# Side-chain choices in a minibinder for a DNA alkylation repair enzyme

The target is a DNA alkylation repair enzyme from Actinomycetota.

Target sequence: MTTDPSDARDFAVEVCRALALAGDPERAAGQQAYMKSQLPFHGVTSAQLKALLGPLLADDALRPATREAWEATVRDLWDNATHREQRYAATALLAHRSARRWHDPDLLPLLRHLIVTGAWWDHVDDIATHHVAPILLRHRKNVTPTMLSWARGGDPLGDDLWLRRTAIICQLPHKGATDVALLSAAIDANLETDARGERTAYGESFWIRKAIGWALRQQARTDPQWTLDFVADHRDRMAGLSIREALKHLA

Starting binder sequence: MLTPKQKKKFQIFLDIFPLSNWSDFFGDDESDADEWDEIFGEDGDYWDEEDFLEYMKDFGLDEDDEE

The predicted pose of the binder on its target:
Amino acid sequence: MTTDPSDARDFAVEVCRALALAGDPERAAGQQAYMKSQLPFHGVTSAQLKALLGPLLADDALRPATREAWEATVRDLWDNATHREQRYAATALLAHRSARRWHDPDLLPLLRHLIVTGAWWDHVDDIATHHVAPILLRHRKNVTPTMLSWARGGDPLGDDLWLRRTAIICQLPHKGATDVALLSAAIDANLETDARGERTAYGESFWIRKAIGWALRQQARTDPQWTLDFVADHRDRMAGLSIREALKHLA
Amino acid sequence: MLTPKQKKKFQIFLDIFPLSNWSDFFGDDESDADEWDEIFGEDGDYWDEEDFLEYMKDFGLDEDDEE
């Protein structure tokens, strides 16, 4: 007995096939170098990735139909990736509109895994803003303690620079709904020095300094005086880069 | 700021990034698309030429031979 290939086909297999077909080896080398990627690229641009994923996710025979299948497919694409765009496809599947009903706090362990193993700005900034942000906004009581723990190096599975960056930037889309106590605490834990004058674990990291500046700049779009006051109160503990970025549009 | 060769590298870099212009894929409302542009788009200042130059220098990418 044979089955229809479309009935038996795996979404991850079809994504990987489509990426290989769309690839450009000359572009791939540049992409890998500029992203400092351990994984090679196929050479697919963001626009090409979106265009190839849409039809595959519209195919009911391929699209994961249950939360369990969806999480397993995301994890498979991510953990078994041979090329970086397979990881972009994993986070795209995670974010696709067909999966909105599954974006809840029980997703946080998977998101943590992607953040700490992705360990780079392209993955982390996507996850922080498209997934952590809406989950936090809808579940403040349950999720805020996790964000504080990530910001402070208190996660039970270990401290990580990218968890700290996530906690700093996860409110970028929140505008007036920003929990400024969380924002302030997340940034404070990652300034150059702590309240005792000791260097913080990651305060000298380019990625943390940029995240602080970015989060403060975005907060200034909603409440410029809050950002001005924060910088004035913390200037002696802030990197110059963070101050410059925070104040970029307030001059 | 950037030389022509550096601008070409910057464009390759920008073409990798999957976060902007995906609002319809995510199922966001059109007003949400404008909000994403405020974070990652033209007005968001996520990556500008100065940021790219600092990135290249800080991570040693301007010291390697360019393809």

Nothing here is measured in a lab: the structures are predicted, and each outcome is judged from a computed score for the interface.

## 1. D43N+Y55D

What happens when D43N+Y55D removes a charge from a binder loop and adds one to helix 3? The result is a predicted loss, so the starting design remains the parent. Binder Asp43 only grazes target Arg221, whereas binder Tyr55 lies against target Trp120 and Trp207 and hydrogen-bonds to the backbone of target Tyr34. Losing that ring is the likelier cause, but the substitutions come together and the candidate cannot be placed reliably.

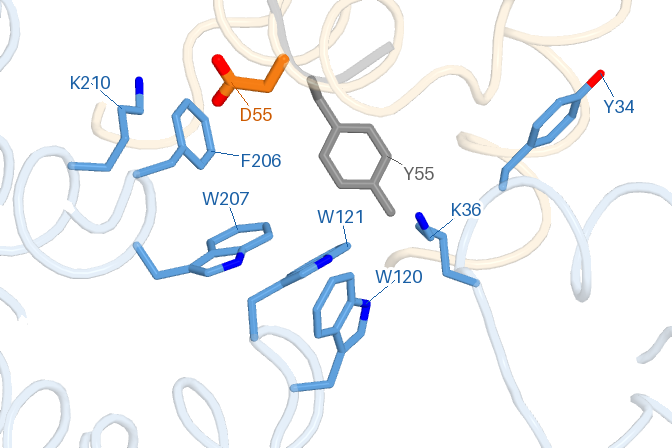
Y55D is laid onto the parent's pose near target Tyr34, Trp120 and Trp207, with the old side chain gray, the new one orange and target residues blue. Here and below, any dashes link polar atoms that lie close in one sampled model; the description keeps to bonds found in a majority of the models.

## 2. D45S

Can a small, neutral side chain stand in for a loop aspartate, as in D45S? The modelled interface deteriorates, and the parent stays. Binder Asp45 touches target Lys248 and hydrogen-bonds to target His249 and, through its backbone, Arg217. Serine holds no lasting contact, suggesting that this basic patch prefers a carboxylate.

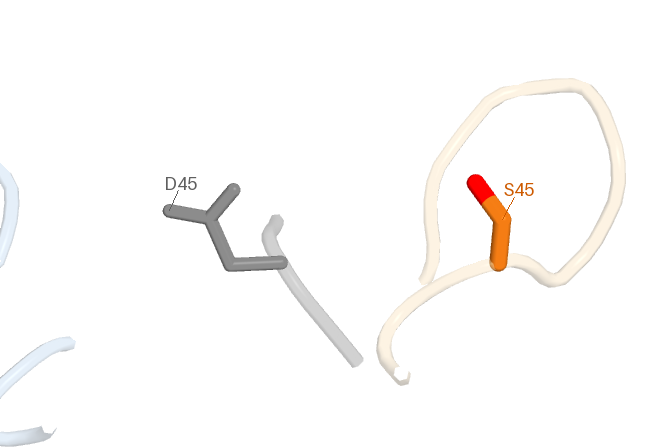
D45S is shown with the old binder laid onto the new pose and no target residue near enough to draw.

## 3. W22R+Y55D

How does the binder fare when W22R+Y55D trades two aromatics for charged residues? It is far inferior by the score and is set aside. In the parent's loop, Trp22 hydrogen-bonds to target Ser46 and nestles among target Leu49, Lys50, Leu53 and Ala92. Arginine would bring positive charge to a largely nonpolar site beside a lysine. That may compound the removal of binder Tyr55, though no dependable pose shows it.

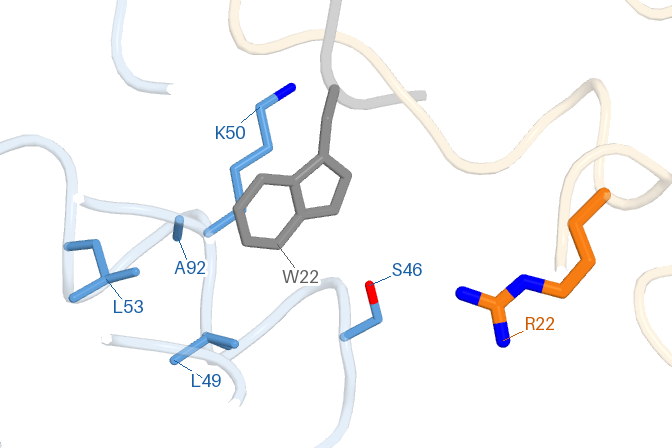
W22R is laid onto the parent's pose among target Ser46, Leu49, Lys50, Leu53 and Ala92.

## 4. I16F+G44V

What does added bulk do in I16F+G44V? It brings a large predicted loss, and neither substitution is kept. Binder Ile16, in helix 1, fits against target Gln31, Met35, Phe41 and Tyr88, while the backbone of binder Gly44 hydrogen-bonds to target Arg217. Phenylalanine may crowd the first site, or valine may restrict the loop at the second. The candidate's placement is too uncertain to tell.

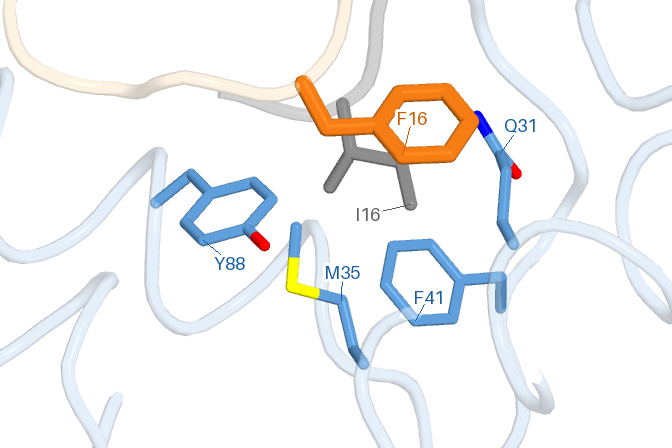
I16F appears beside target Gln31, Met35, Phe41 and Tyr88.

## 5. I16S+F26Y

And if position 16 shrinks while a loop ring acquires a hydroxyl, in I16S+F26Y? The modelled interface improves greatly, and this candidate becomes the parent. Binder Ser16 still touches target Gln31, Met35 and Phe41, and now hydrogen-bonds to Gln31 and, through its backbone, target Tyr88. Binder Tyr26 keeps phenylalanine's contacts with target Ala95 and His130 but loses a backbone hydrogen bond to target Arg100. Serine's new bonds offer a plausible explanation, although neither substitution is tested alone.

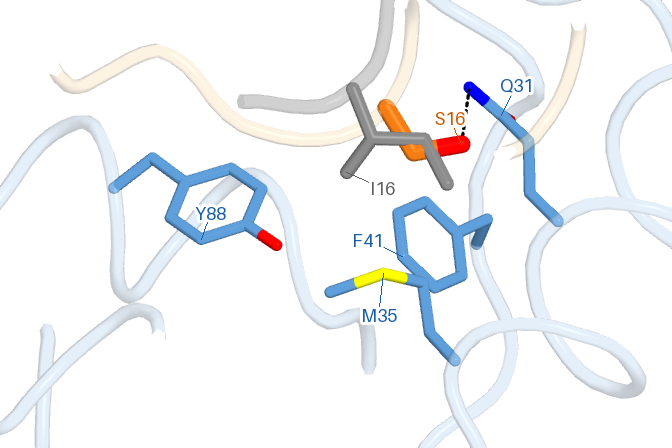
I16S is shown among target Gln31, Met35, Phe41 and Tyr88.

## 6. Y46M

Can a flexible nonpolar chain do a loop tyrosine's job in Y46M? The modelled interaction gets weaker, so tyrosine stays. Both side chains rest against target Trp121, Asp125 and Trp214, but only binder Tyr46 hydrogen-bonds to Asp125. The site seems to reward a ring beside the tryptophans combined with a donor for the carboxylate.

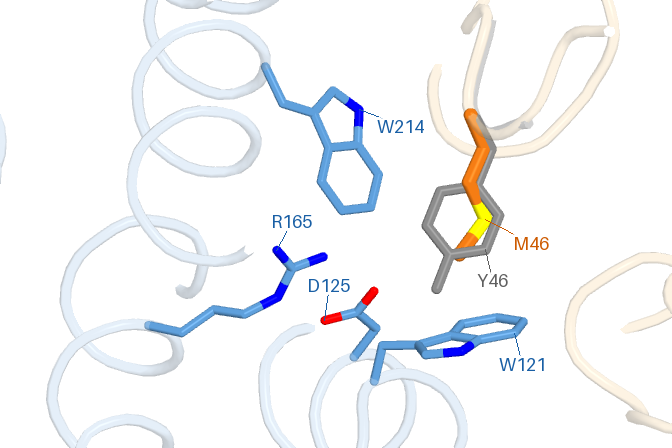
Y46M is shown with target Trp121, Asp125, Arg165 and Trp214.

## 7. I39Q+D45T

What follows when I39Q+D45T puts neutral polar residues in helix 2 and the next loop? A large predicted loss follows, leaving the parent in place. Binder Ile39 sits against target Leu172, Pro173 and Trp214, whereas glutamine meets target Gln218 instead. Binder Thr45 merely brushes target Trp214, giving up aspartate's salt bridge to target Lys248 and hydrogen bond to target His249. Both the nonpolar and the charged anchor probably matter.

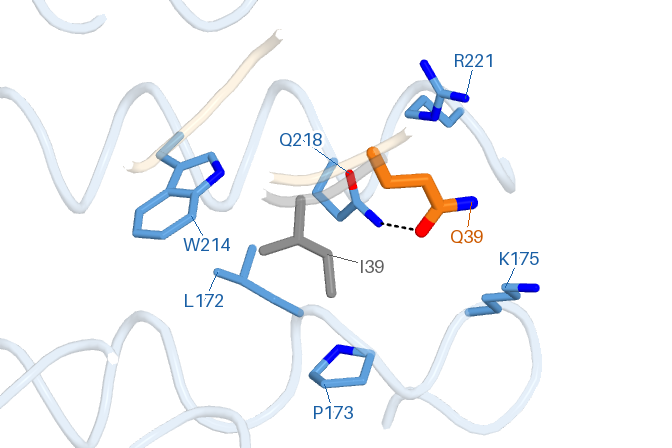
I39Q appears near target Leu172, Pro173, Trp214 and Gln218.

## 8. G27S+D58V

Does G27S+D58V, at two positions that hardly reach the target, make a difference? It gives a predicted gain, and both substitutions carry forward. Binder Ser27, like the loop glycine before it, only skims target Arg97 and Arg100. In helix 3, binder Val58 settles against target Phe206, a ring better matched to valine than to aspartate. Salt bridges also appear from binder Asp28 to target Arg97 and from binder Glu54 to target Arg244, so the gain may have several sources.

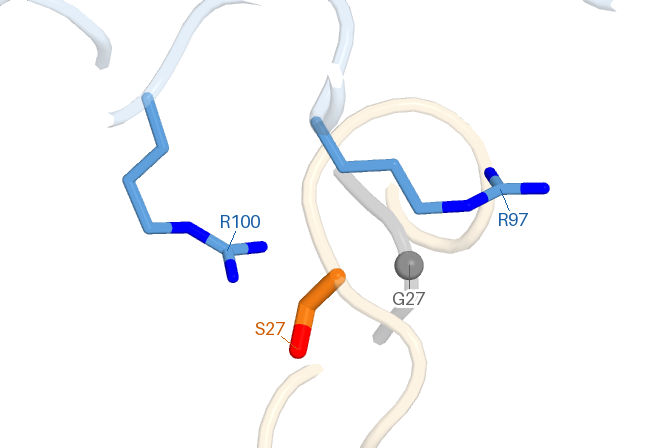
G27S is shown beside target Arg97 and Arg100.

## 9. F17P

How does the loop just after helix 1 respond to F17P? The candidate is superior by the score and takes over as parent. Binder Phe17 touches target Met35 and Trp121; proline keeps Trp121 and exchanges Met35 for target Tyr88 and Asp122. Because its ring restricts the backbone, proline may hold the loop in a shape that suits this surface.

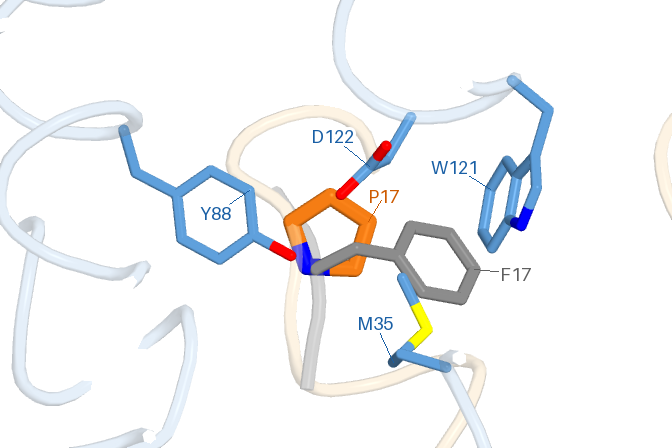
F17P sits among target Met35, Tyr88, Trp121 and Asp122.

## 10. K9E+P17V

What if K9E+P17V reverses a charge in helix 1 and replaces that proline? The modelled interface deteriorates, and the pair is dropped. Binder residue 9 contacts target Tyr34 either way. Binder Val17 retains target Trp121 and Asp122 but shifts from target Tyr88 to Met35. This fits a preference for proline's shape, though the charge reversal could contribute.

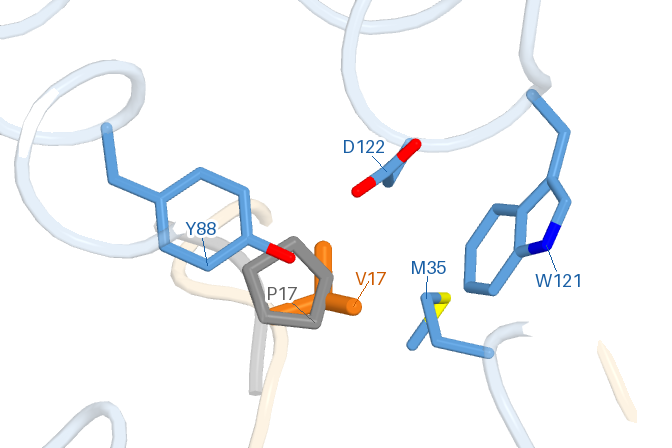
P17V is shown against target Met35, Tyr88, Trp121 and Asp122.

## 11. P18M+L19P

Can the neighbouring proline move one step along the loop, through P18M+L19P? The modelled interaction gets much weaker, and the parent is retained. Binder residue 18 leaves target Tyr88 for Trp121, while binder residue 19 adds target Asp122 and Asp125 to its contact with Asp126. Meanwhile binder Pro17 loses target Trp121 and Asp122, and binder Ser16 loses its hydrogen bond to target Gln31. The loop appears to be reseated unfavorably.

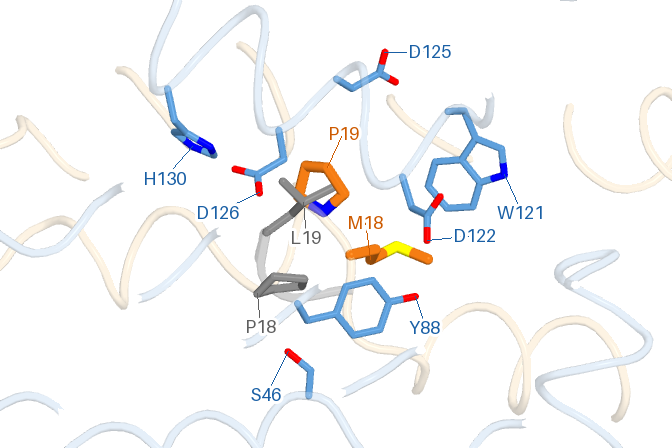
P18M and L19P appear with target Tyr88, Trp121, Asp122, Asp125 and Asp126.

## 12. P18S

What does changing position 18 alone, with P18S, reveal? This candidate is far inferior by the score, so proline stays. Binder Pro18 leans on target Tyr88, whereas serine scarcely reaches target Ser46. Farther along, binder Phe25 loses a backbone hydrogen bond to target Arg97. Proline likely supplies both local packing and a backbone shape that positions the rest of the loop.

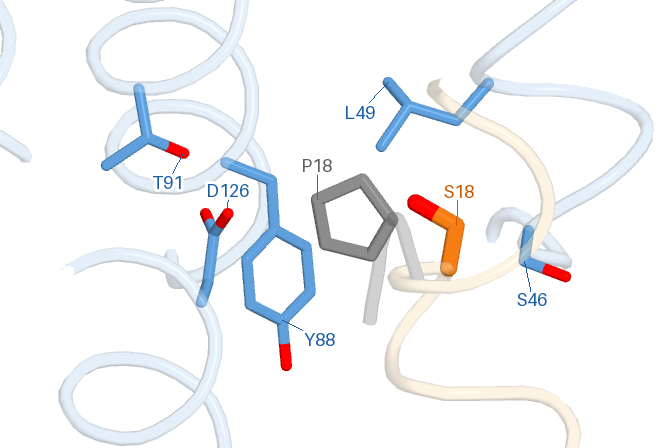
P18S is shown near target Ser46, Leu49 and Tyr88.

## 13. Y26N+W36Y

Are smaller side chains enough at two aromatic positions, in Y26N+W36Y? The pair produces a predicted loss and is not kept. Binder Tyr26 contacts target Ala92, Ala95 and His130 and shares a backbone hydrogen bond with target Arg97; asparagine retains only Ala95. In helix 2, binder Tyr36 preserves tryptophan's contacts with target Thr129, His130 and Pro173. Binder Trp22 also loses much of its packing, so disruption around the loop seems the likelier cause.

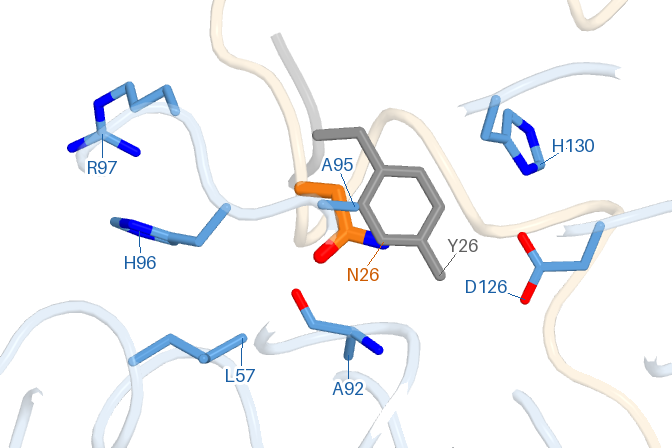
Y26N appears beside target Ala92, Ala95, Arg97 and His130.

## 14. E35V

Does a nonpolar residue in helix 2, introduced by E35V, alter the picture? The modelled interface is essentially unchanged, and the parent keeps glutamate. Binder Glu35 touches target Pro173, and valine touches target Lys175 as well. Elsewhere, binder Ile39 loses contact with target Trp214 and binder Phe40 with target Asp125, perhaps offsetting any benefit.

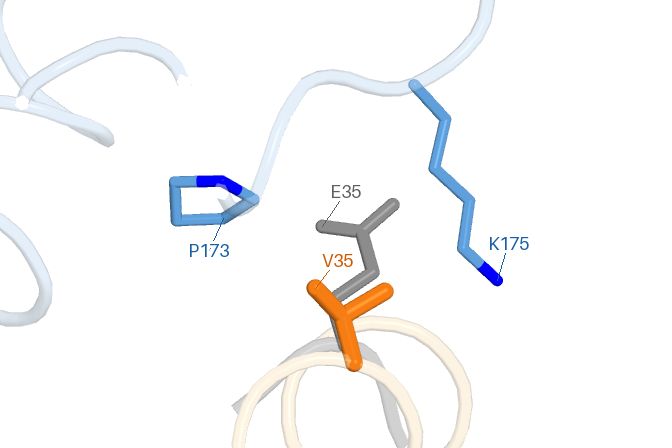
E35V is shown next to target Pro173 and Lys175.

## 15. I12L+F40A

What comes of reshaping one side chain and truncating another in I12L+F40A? The modelled interaction gets weaker, and neither carries forward. In helix 1, binder Leu12 keeps target Gln31 but trades target Tyr34 for Arg27. In helix 2, binder Phe40 spans target Asp125, Thr129, His130 and Trp214, where alanine makes no consistent contact. The vacated space is a plausible cause, though leucine's share is unknown.

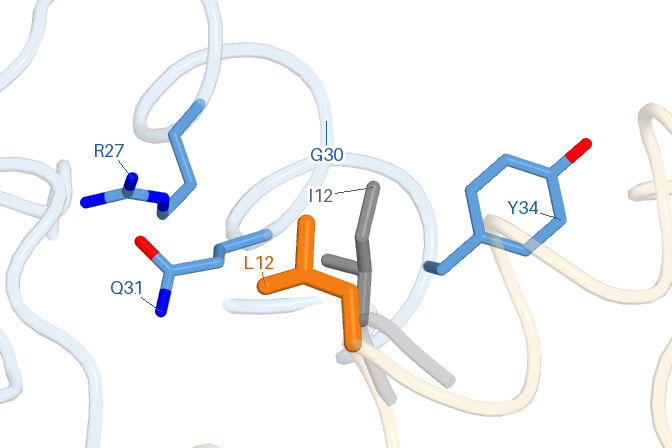
I12L appears with target Arg27, Gly30, Gln31 and Tyr34.

## 16. L19P

How does L19P behave with binder Pro18 left intact? It is inferior by the score, so leucine remains. Binder Leu19 rests on target Asp126, while proline meets target Ser46 instead. Backbone hydrogen bonds from binder Asn21 to target Lys50 and from binder Phe25 to target Arg97 disappear, suggesting that a third consecutive proline distorts the loop downstream.

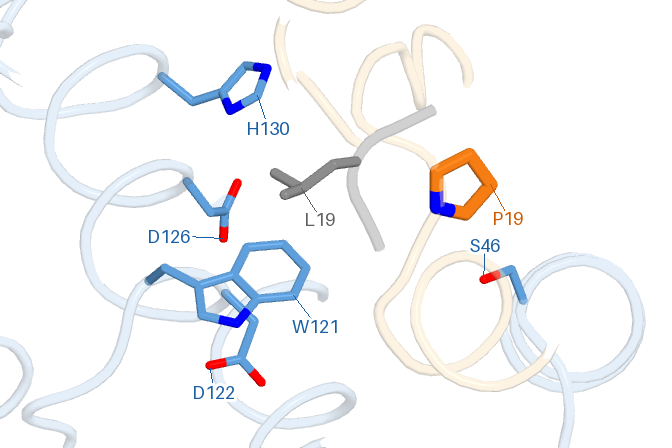
L19P is shown near target Ser46, Asp122 and Asp126.

## 17. K9E+L19P

Does adding a charge reversal, in K9E+L19P, change that answer? Against the parent this is again a predicted loss, and it is set aside. Binder Glu9 keeps lysine's packing with target Tyr34 and adds a hydrogen bond to it. Binder Pro19, however, again moves from target Asp126 to Ser46, and the same loop hydrogen bonds vanish. The extra bond apparently cannot compensate.

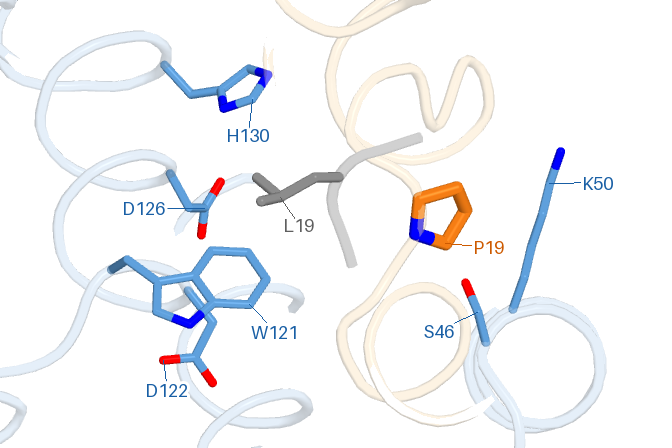
L19P appears with target Ser46, Lys50 and Asp126.

## 18. K9R

What if position 9 keeps its positive charge, with K9R? The candidate is about level by the score, and lysine is retained. Binder Arg9 lies against target Tyr34 as lysine does and also hydrogen-bonds to it, while binder Glu38 gains a salt bridge to target Arg221. The contacts do not explain why these additions bring no benefit.

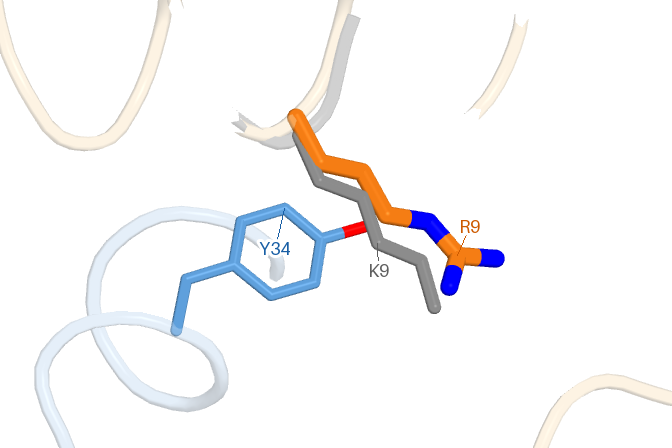
K9R is shown beside target Tyr34.

## What the predictions favor

The best design of the series carries I16S+F17P+F26Y+G27S+D58V. It is far superior to the start by the score, and its interface is predicted with confidence.

Final binder sequence: MLTPKQKKKFQIFLDSPPLSNWSDFYSDDESDADEWDEIFGEDGDYWDEEDFLEYMKVFGLDEDDEE

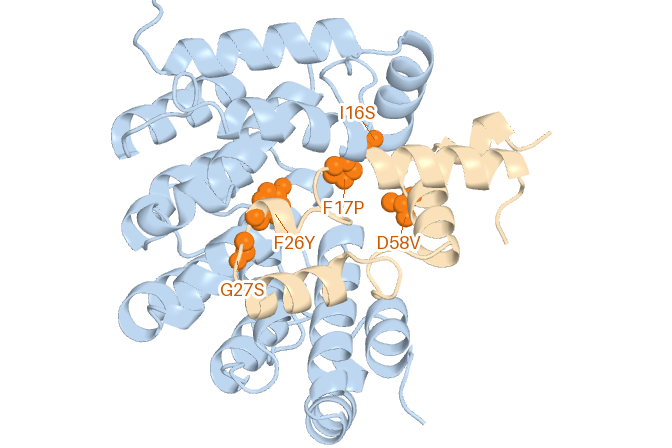
The whole final complex shows the target in pale blue and the binder in pale orange, with side chains that differ from the start as orange spheres.

The predictions favor a compact, constrained exit from helix 1: binder Ser16 hydrogen-bonding to target Gln31, followed by binder Pro17, Pro18 and Leu19. Single substitutions support those last three, and also binder Tyr46, whose ring and hydroxyl suit target Trp121, Trp214 and Asp125, and binder Asp45, whose carboxylate meets target Arg217 and His249.

Paired substitutions suggest keeping aromatics at binder positions 22, 26, 40 and 55, and branched nonpolar residues at 39 and 58. Binder Phe13, Phe25, Trp36, Trp47 and Phe59 add further modelled packing, and binder Asp24, Asp28, Asp48 and Asp51 pair with basic target residues, though their individual importance is untested. Binder positions 9 and 35 tolerate arginine and valine, respectively.

The predictions argue against replacing binder Pro18, placing proline at 19, or removing the hydrogen-bonding groups at 45 and 46. With less certainty, they also disfavor extra bulk at binder positions 16 and 44, and small, polar or charged replacements for the large nonpolar anchors.